Scientist: The target is an acylphosphatase from Actinomycetota, and our antibody Fv sits against two of its helices and an adjoining loop and strand.

Target: MRRVGVVVRGTVQGVGYRFSLRVVAERAGVSGWVRNRADGSVEAELQGAPSAVDTVLAWMAEGPPGARVDSRDVTDLQPEGTQGFEVR

Starting Fv: VH: EVQLVQSGAEVKKPGSSVKVSCKASGGSFSGSYISWVRQAPGQGLEWMGGILPGIDMPNYAQKFQGRVTITADESTSTAYMELSSLRSEDTAVYYCARKILGPLKKDFPSWGQGTLVTVSS VL: NFMLTQPHSVSESPGKTVTISCTRSSGSIGSDYVYWYQQRPGSAPTTVIYRDDKRASGVPDRFSGSIDSSSNSASLTISGLKTEDEADYYCQSEGDIMFLRVFGGGTKLTVL

Predicted structure:
């Protein structure tokens, strides 16, 4: 299991980013959550098999149509017993 | 060094299917977006669809919906495009293109060498 | 869905500058990143510009990409034209549907 915290910056709010990420995460079997931050960034936590987390991270660097991702900051976290993916 | 090596040229009869492979080396396969693009003789580039390996959620251009299947095998770092119900108009060079998604400095597509598929009776 | 329109062909003399346009039919050109590909006869395409205005590795600095919101278009500009620049050039946008890719029709550049 691998768990990461992720912050993406750019034109990432108001483009369906959180809901698209939920779809991608659920299809990859990745648990966690996503939220908009007040500074305009999108913050998420991802947990799953290392290759599944890498796939979701790759998608997050592109984002949905209309998104423009300028940066993606990833932090390793300790795995925990979570299930499902929540939009917050 | 990022490389994409495609399977060899094929000659097919109308009504049959073709499956073209695209083996990736260098870089992360699971961190890549793989597109399939074809080019009929004398024509431009036409996007057929794409996939993120490890996600069972391929995207297809509407023109090819129902005839194309795009898959990926992470264990061999190989993507596949299968086109069914072949017609003479499907004669083209089929390319794969890979965009490694990560740090934004080098996220530009690399292209395979192309696979000629000739459909003739 | 939207379309990307390019001129069919352009020509210019060695040493001069050419600009190839790529006009988006609906929605803003600035909403989605634009890529430019070069294809010489008999060869696979290669990326020259990615993410609107960034040069791919090994691409000379005489190639540049730009976005013009007022004309809703992207442009590829090649200065100091060389005969080796003679090729077909394609713009490609990320689409307005998840994972969709839209290609322009291509432009044949002739260097006379």
């Amino acid at each position: 299991m691998r768990r990461v915290g992720v912050v993406v910056r750019g034109t990432v709010q108001g483009v369906g980013y959180r809901f698209s990420l939920r779809v991608v995460a659920e299809r990859a079997g990745v648990s966690g959550w996503v939220r908009n931050r007040a500074d305009g960034s999108v913050e998420a936590e991802l947990q799953g098999a290392p290759s599944a987390v890498d796939t979701v991270l790759a998608w997050m660097a592109e984002g949905p149509p209309g998104a423009r991702v300028d940066s993606r900051d990833v932090t390793d976290l300790q795995p925990e017993g979570t299930q499902g993916f929540e939009v917050r | 060094e990022v490389q994409l090596v495609q399977s060899g040229a094929e000659v097919k009869k109308p009504g049959s299917s073709v499956k073209v492979s695209c083996k990736a080396s260098g870089g992360s396969f699971s961190g890549s977006y793989i597109s399939w693009v074809r080019q009929a003789p004398g024509q431009g580039l036409e996007w057929m669809g794409g996939i993120l390996p490890g996600i069972d959620m391929p995207n297809y251009a509407q023109k090819f919906q129902g005839r194309v299947t795009i898959t990926a095998d992470e264990s061999t770092s190989t993507a596949y495009m299968e086109l069914s119900s072949l017609r003479s108009e499907d004669t083209a060079v089929y390319y794969c293109a890979r965009k490694i998604l990560g740090p934004l400095k080098k996220d530009f597509p690399s292209w395979g060498q192309g696979t000629l598929v000739t459909v003739s009776s | 869905n939207f379309m990307l329109t390019q001129p069919h062909s352009v020509s210019e003399s060695p040493g001069k500058t050419v600009t190839i346009s790529c006009t988006r039919s609906s929605g803003s050109i600035g909403s989605d990143y634009v890529y430019w590909y070069q294809q010489r006869p008999g060869s696979a395409p290669t990326t020259v510009i990615y993410r609107d205005d960034k040069r791919a590795s090994g691409v000379p600095d005489r190639f540049s990409g730009s976005i013009d919101s007022s004309s809703n278009s992207a442009s590829l500009t090649i200065s100091g034209l060389k005969t080796e620049d003679e090729a077909d050039y394609y713009c490609q946008s990320e689409g307005d549907i998840m994972f969709l890719r839209v290609f322009g029709g291509g432009t044949k550049l002739t260097v006379l």

Colleague: The structures and outcomes we discuss are computed, not measured, so real binding may differ. H: and L: mark the antibody's heavy and light chains, each numbered sequentially, and target residues have no prefix.

Scientist: Take I to N at position H:55, where the isoleucine rests against T55.

Colleague: Predicted binding is much weaker, and the candidate cannot be placed reliably on the target. This spot probably needs a nonpolar side chain.

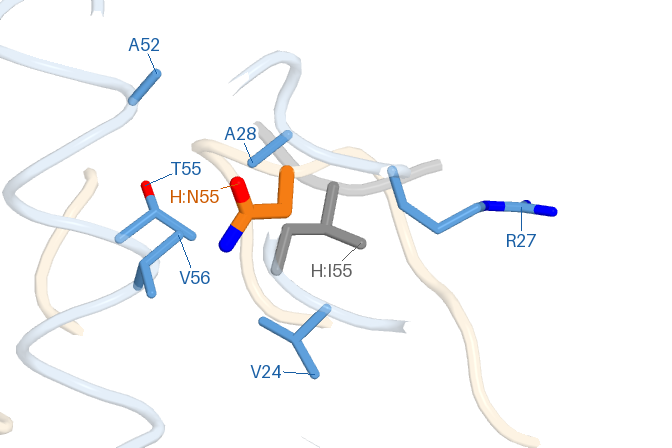
I to N at H:55, overlaid on the parent's pose near R27, A28 and T55, with the old side chain gray, the new orange and target residues blue. Dashes in these pictures mark polar contacts in a single prediction; the discussion ignores those that don't recur across predictions.

Scientist: What about L to K at H:101 with I to V at L:97? The leucine contacts A58, and the isoleucine grazes P65.

Colleague: The pair is expected to hurt. Valine still grazes P65, while lysine only brushes D54. Losing the nonpolar contact with A58 may be responsible, though neither substitution is isolated.

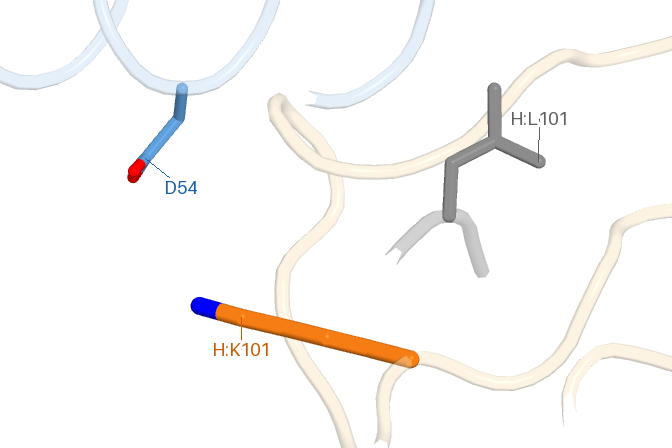
L to K at H:101 near D54, with the parent overlaid on the new pose.

Scientist: And E to K at L:94? That glutamate lies close to E62.

Colleague: It is predicted to improve binding greatly, and this becomes the parent sequence. Lysine hydrogen-bonds to the backbone of E62, P64 and A67. Removing the repulsion between two negative charges is probably the main benefit.

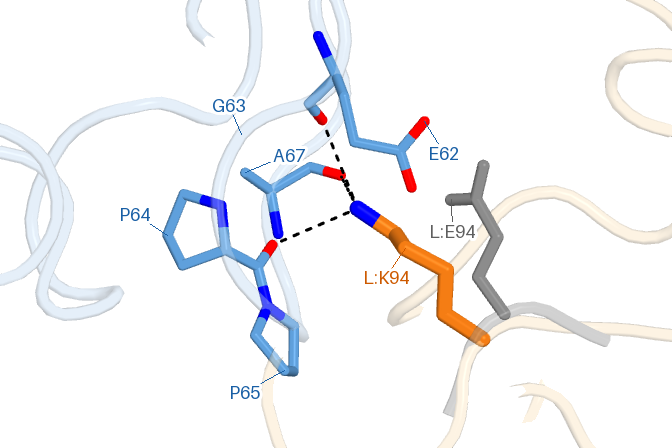
E to K at L:94, beside E62, P64 and A67.

Scientist: Next is M to W at H:57 with I to Y at L:97. Methionine lies against R27, and isoleucine skims P65.

Colleague: Predicted binding is about the same, so the parent sequence stays. Tryptophan covers V23, V24 and R27, while tyrosine hardly reaches P65. The broader contact brings no evident gain.

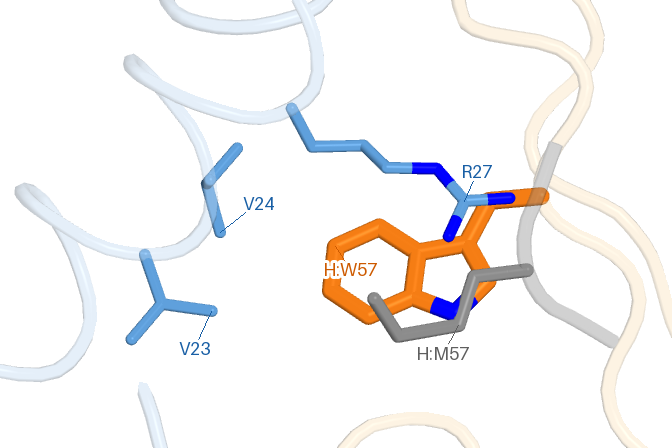
M to W at H:57, with V23, V24 and R27.

Scientist: L:R101 forms a salt bridge with E62. What does R to I do there?

Colleague: It is predicted to impair binding. Isoleucine makes no lasting target contact. L:K94 now pairs with E62, but apparently cannot make up for the arginine.

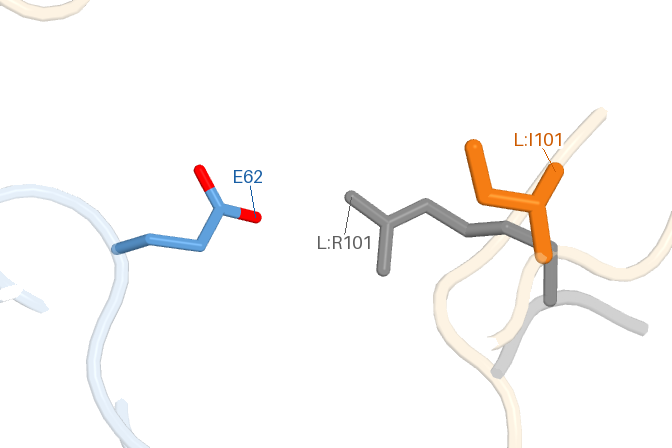
R to I at L:101, near E62.

Scientist: How about G to T at H:31 with P to A at H:58? Glycine just reaches A58, and proline has no stable contact.

Colleague: Predicted binding is stronger, and both join the parent sequence. Threonine settles against A58, while the new alanine stays out of contact. H:I55 also gains contact with A28 and a backbone hydrogen bond to R27. Threonine may fill a gap, though replacing proline could also let its loop adjust.

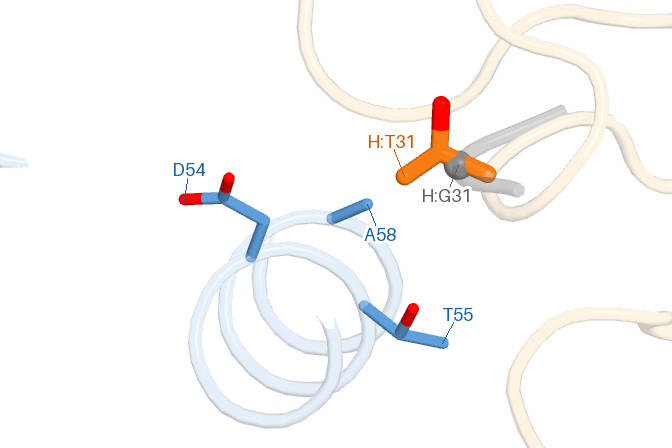
G to T at H:31, with D54, T55 and A58.

Scientist: Back at the arginine paired with E62, what about R to F at L:101?

Colleague: That is expected to hurt. The ring finds no steady partner, and although L:K94 bridges to E62, the lost positive charge again seems to matter.

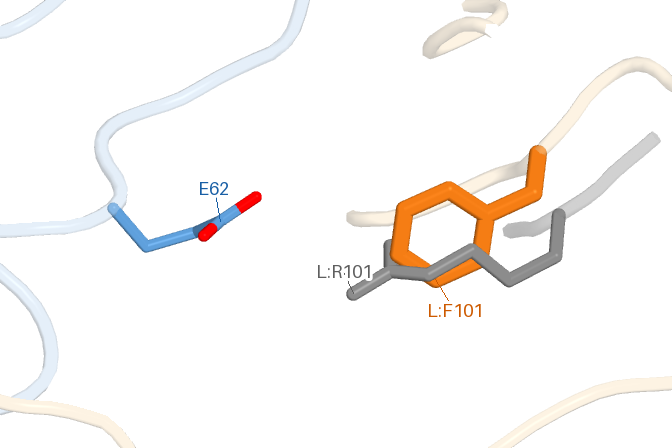
R to F at L:101, near E62.

Scientist: Consider D to Y at H:56 with F to V at L:99. Aspartate has a backbone hydrogen bond to R27, and phenylalanine leans on W59.

Colleague: Together they are predicted to be very harmful. Tyrosine keeps the backbone bond, but valine loses W59, and H:I55 stops packing against R27. I suspect the missing aromatic ring, though either substitution could contribute.

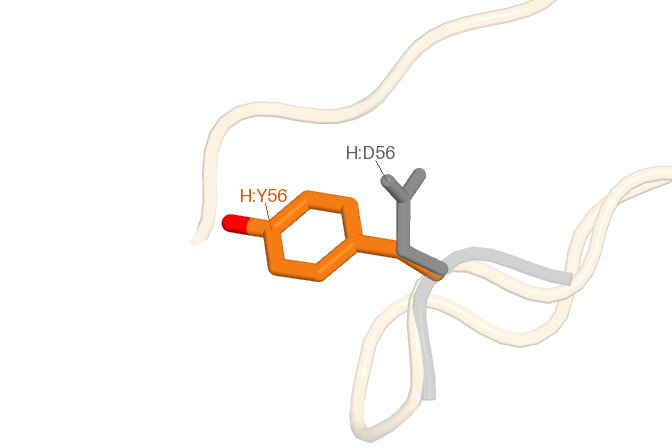
D to Y at H:56, with no target residue near enough to show.

Scientist: What of L to G at H:104, where leucine touches S71?

Colleague: Predicted binding is weaker. Glycine has no side chain to lay against the strand, which may explain it. H:P103 picks up R72, but L:F99 loses its packing with W59.

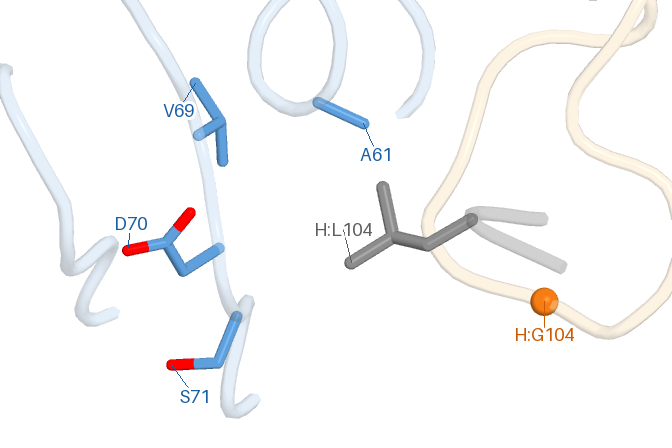
L to G at H:104, with A61, V69, D70 and S71.

Scientist: Now Y to S at L:33 with K to Y at L:94. The old tyrosine rests on R68, and lysine bonds to the backbone of E62, G63 and P64.

Colleague: They are predicted to be harmless, but no better, so neither is kept. The new residues only brush R68 and E62, respectively, and the L:R101 salt bridge disappears. The contacts don't explain this tolerance, but it suggests that avoiding glutamate at L:94 matters more than having lysine.

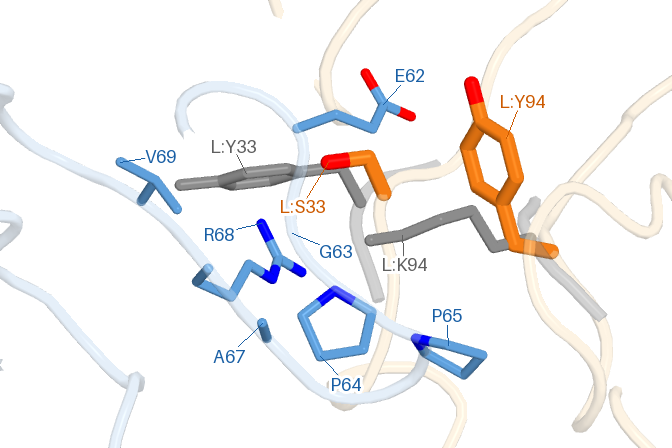
K to Y at L:94 and Y to S at L:33, around E62, P64 and R68.

Scientist: And A to P at L:56, which has no regular target contact?

Colleague: Predicted binding hardly changes, and the parent sequence stands. Proline makes no contact either, which probably explains it.

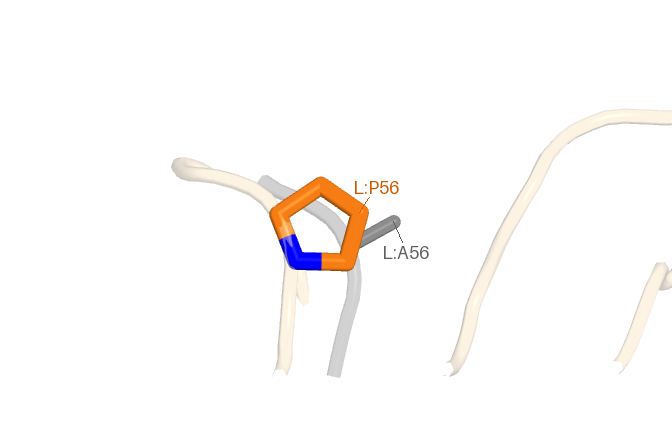
A to P at L:56, with no target residue close enough to show.

Scientist: What about I to N at L:97, at the edge of P65, with R to H at L:101, the partner of E62?

Colleague: This candidate is predicted to impair binding. Asparagine still skims P65, but histidine loses E62, which pairs with L:K94 instead. Histidine is shorter than arginine and mostly uncharged, so it is the likelier cause, in line with the other L:101 substitutions.

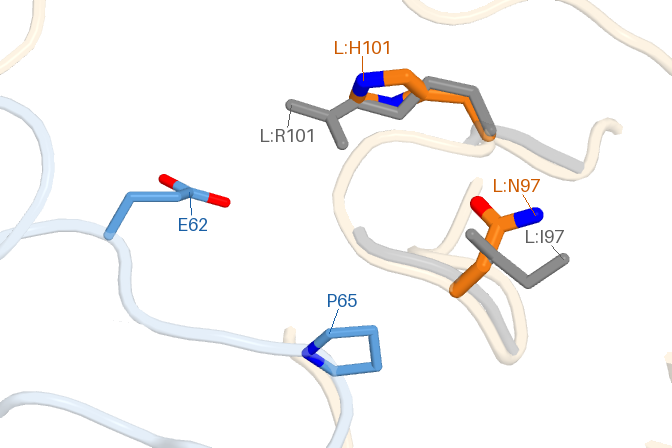
I to N at L:97 and R to H at L:101, with P65 and E62.

Scientist: H:Y33 makes no consistent contact with the target. How does Y to L fare there?

Colleague: It is expected to help, and enters the parent sequence. Leucine only grazes E62, but H:L52 gains W59 and H:M57 gains V24. L:R51 shifts its hydrogen bond from the backbone of V69 to that of D70. The smaller side chain may let its neighbours seat better, even though H:K99 loses a salt bridge to E62.

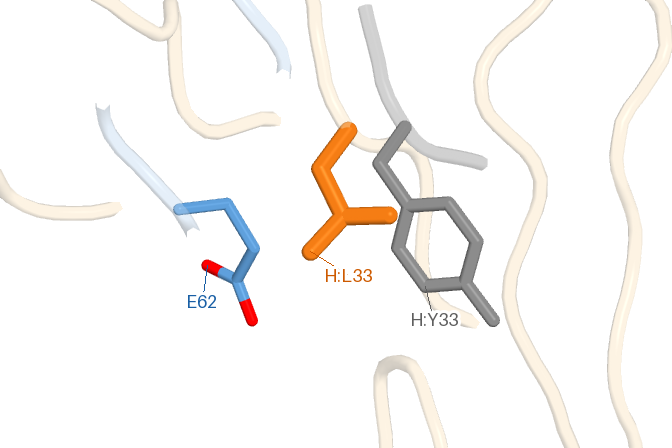
Y to L at H:33, near E62.

Scientist: Then G to N at H:54 with L to G at H:104? The old residues lightly touch T55 and D70, respectively.

Colleague: Predicted binding is weaker. Asparagine hydrogen-bonds to T55 and the backbone of S51, while the new glycine loses contact. That glycine is unfavorable alone, so it plausibly outweighs anything the new bonds offer.

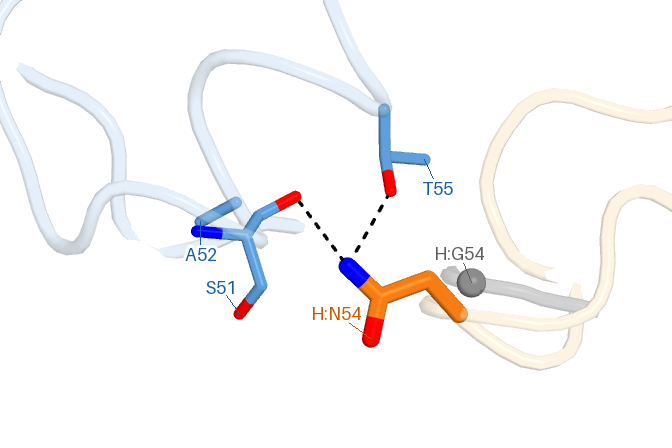
G to N at H:54, with S51, A52 and T55.

Scientist: Take K to N at H:99 with F to R at L:99. Lysine brushes E62, and phenylalanine sits against W59 and E62.

Colleague: They are predicted to impair binding severely. Neither new residue holds a contact, and L:M98 comes away from W59 and P64. A charged arginine probably suits this nonpolar patch poorly, though the heavy-chain substitution may share the blame.

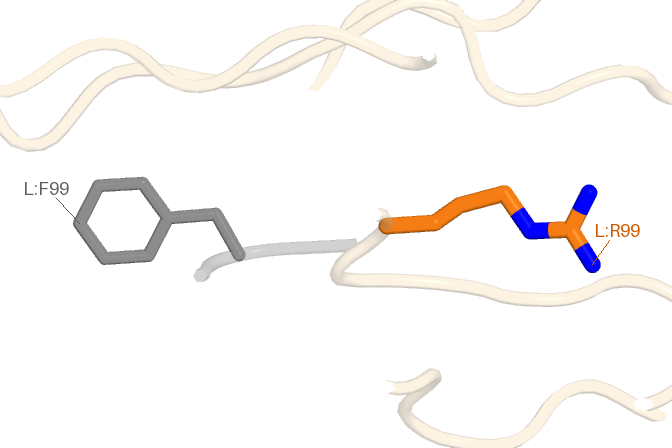
F to R at L:99, with the parent overlaid on the new pose and no target residue near enough to show.

Scientist: What does L to I at H:52 do? Leucine contacts T55 and W59.

Colleague: It is expected to make little difference and is not kept. Isoleucine retains W59 while H:T31 picks up T55, so a similarly sized side chain seems adequate.

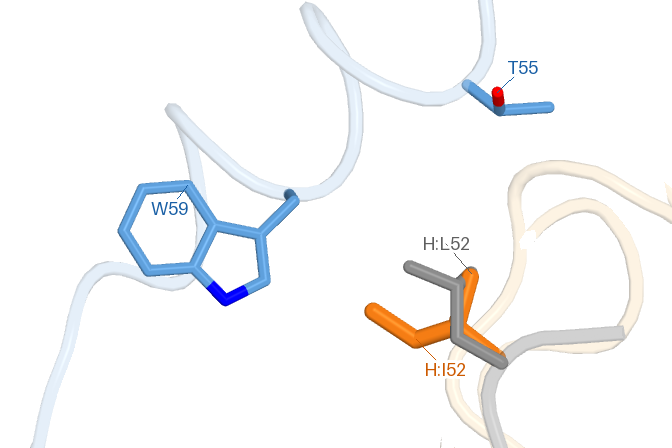
L to I at H:52, with T55 and W59.

Scientist: And L to G at H:33 with L to V at H:52? The first leucine grazes E62, and the second lies against T55 and W59.

Colleague: Predicted binding is far weaker. Neither replacement keeps a steady contact, and H:I55 loses its backbone bond to R27. Shrinking both side chains may leave a hollow in the interface.

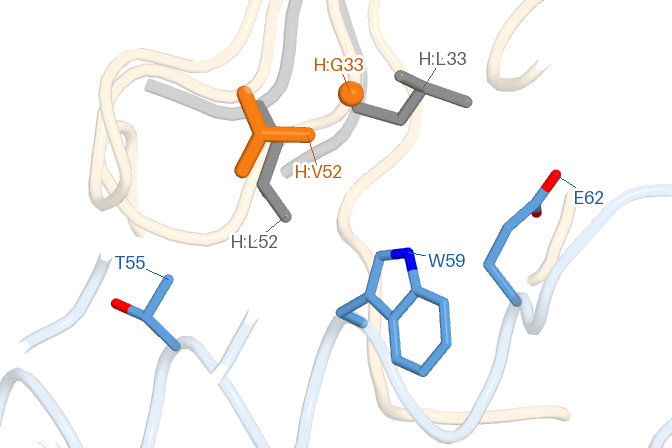
L to V at H:52 and L to G at H:33, with T55, W59 and E62.

Scientist: Which candidate comes out best overall?

Colleague: The one carrying E to K at L:94, G to T at H:31, P to A at H:58 and Y to L at H:33. Its predicted binding is far stronger than the starting Fv's, and its interface is modelled with confidence.

Its sequence: VH: EVQLVQSGAEVKKPGSSVKVSCKASGGSFSTSLISWVRQAPGQGLEWMGGILPGIDMANYAQKFQGRVTITADESTSTAYMELSSLRSEDTAVYYCARKILGPLKKDFPSWGQGTLVTVSS VL: NFMLTQPHSVSESPGKTVTISCTRSSGSIGSDYVYWYQQRPGSAPTTVIYRDDKRASGVPDRFSGSIDSSSNSASLTISGLKTEDEADYYCQSKGDIMFLRVFGGGTKLTVL

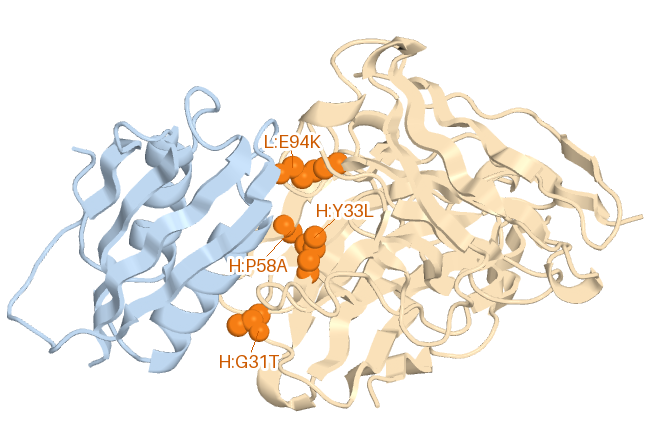
The whole final complex, with the target pale blue, the binder pale orange and side chains that differ from the start as orange spheres.

Scientist: So what does this target want from a binder?

Colleague: The predictions favor nonpolar side chains along the helices: H:I55 against R27, A28 and T55, and leucine or isoleucine at H:52 against W59. Paired substitutions also point to aromatic L:F99 on W59, and to H:L101 and H:T31 on A58. Leucine is preferred over tyrosine at H:33 and over glycine at H:104.

Around E62, they favor arginine at L:101 and no negative charge at L:94. They argue against putting polar residues into the nonpolar contacts, or shrinking H:33 and H:52 together.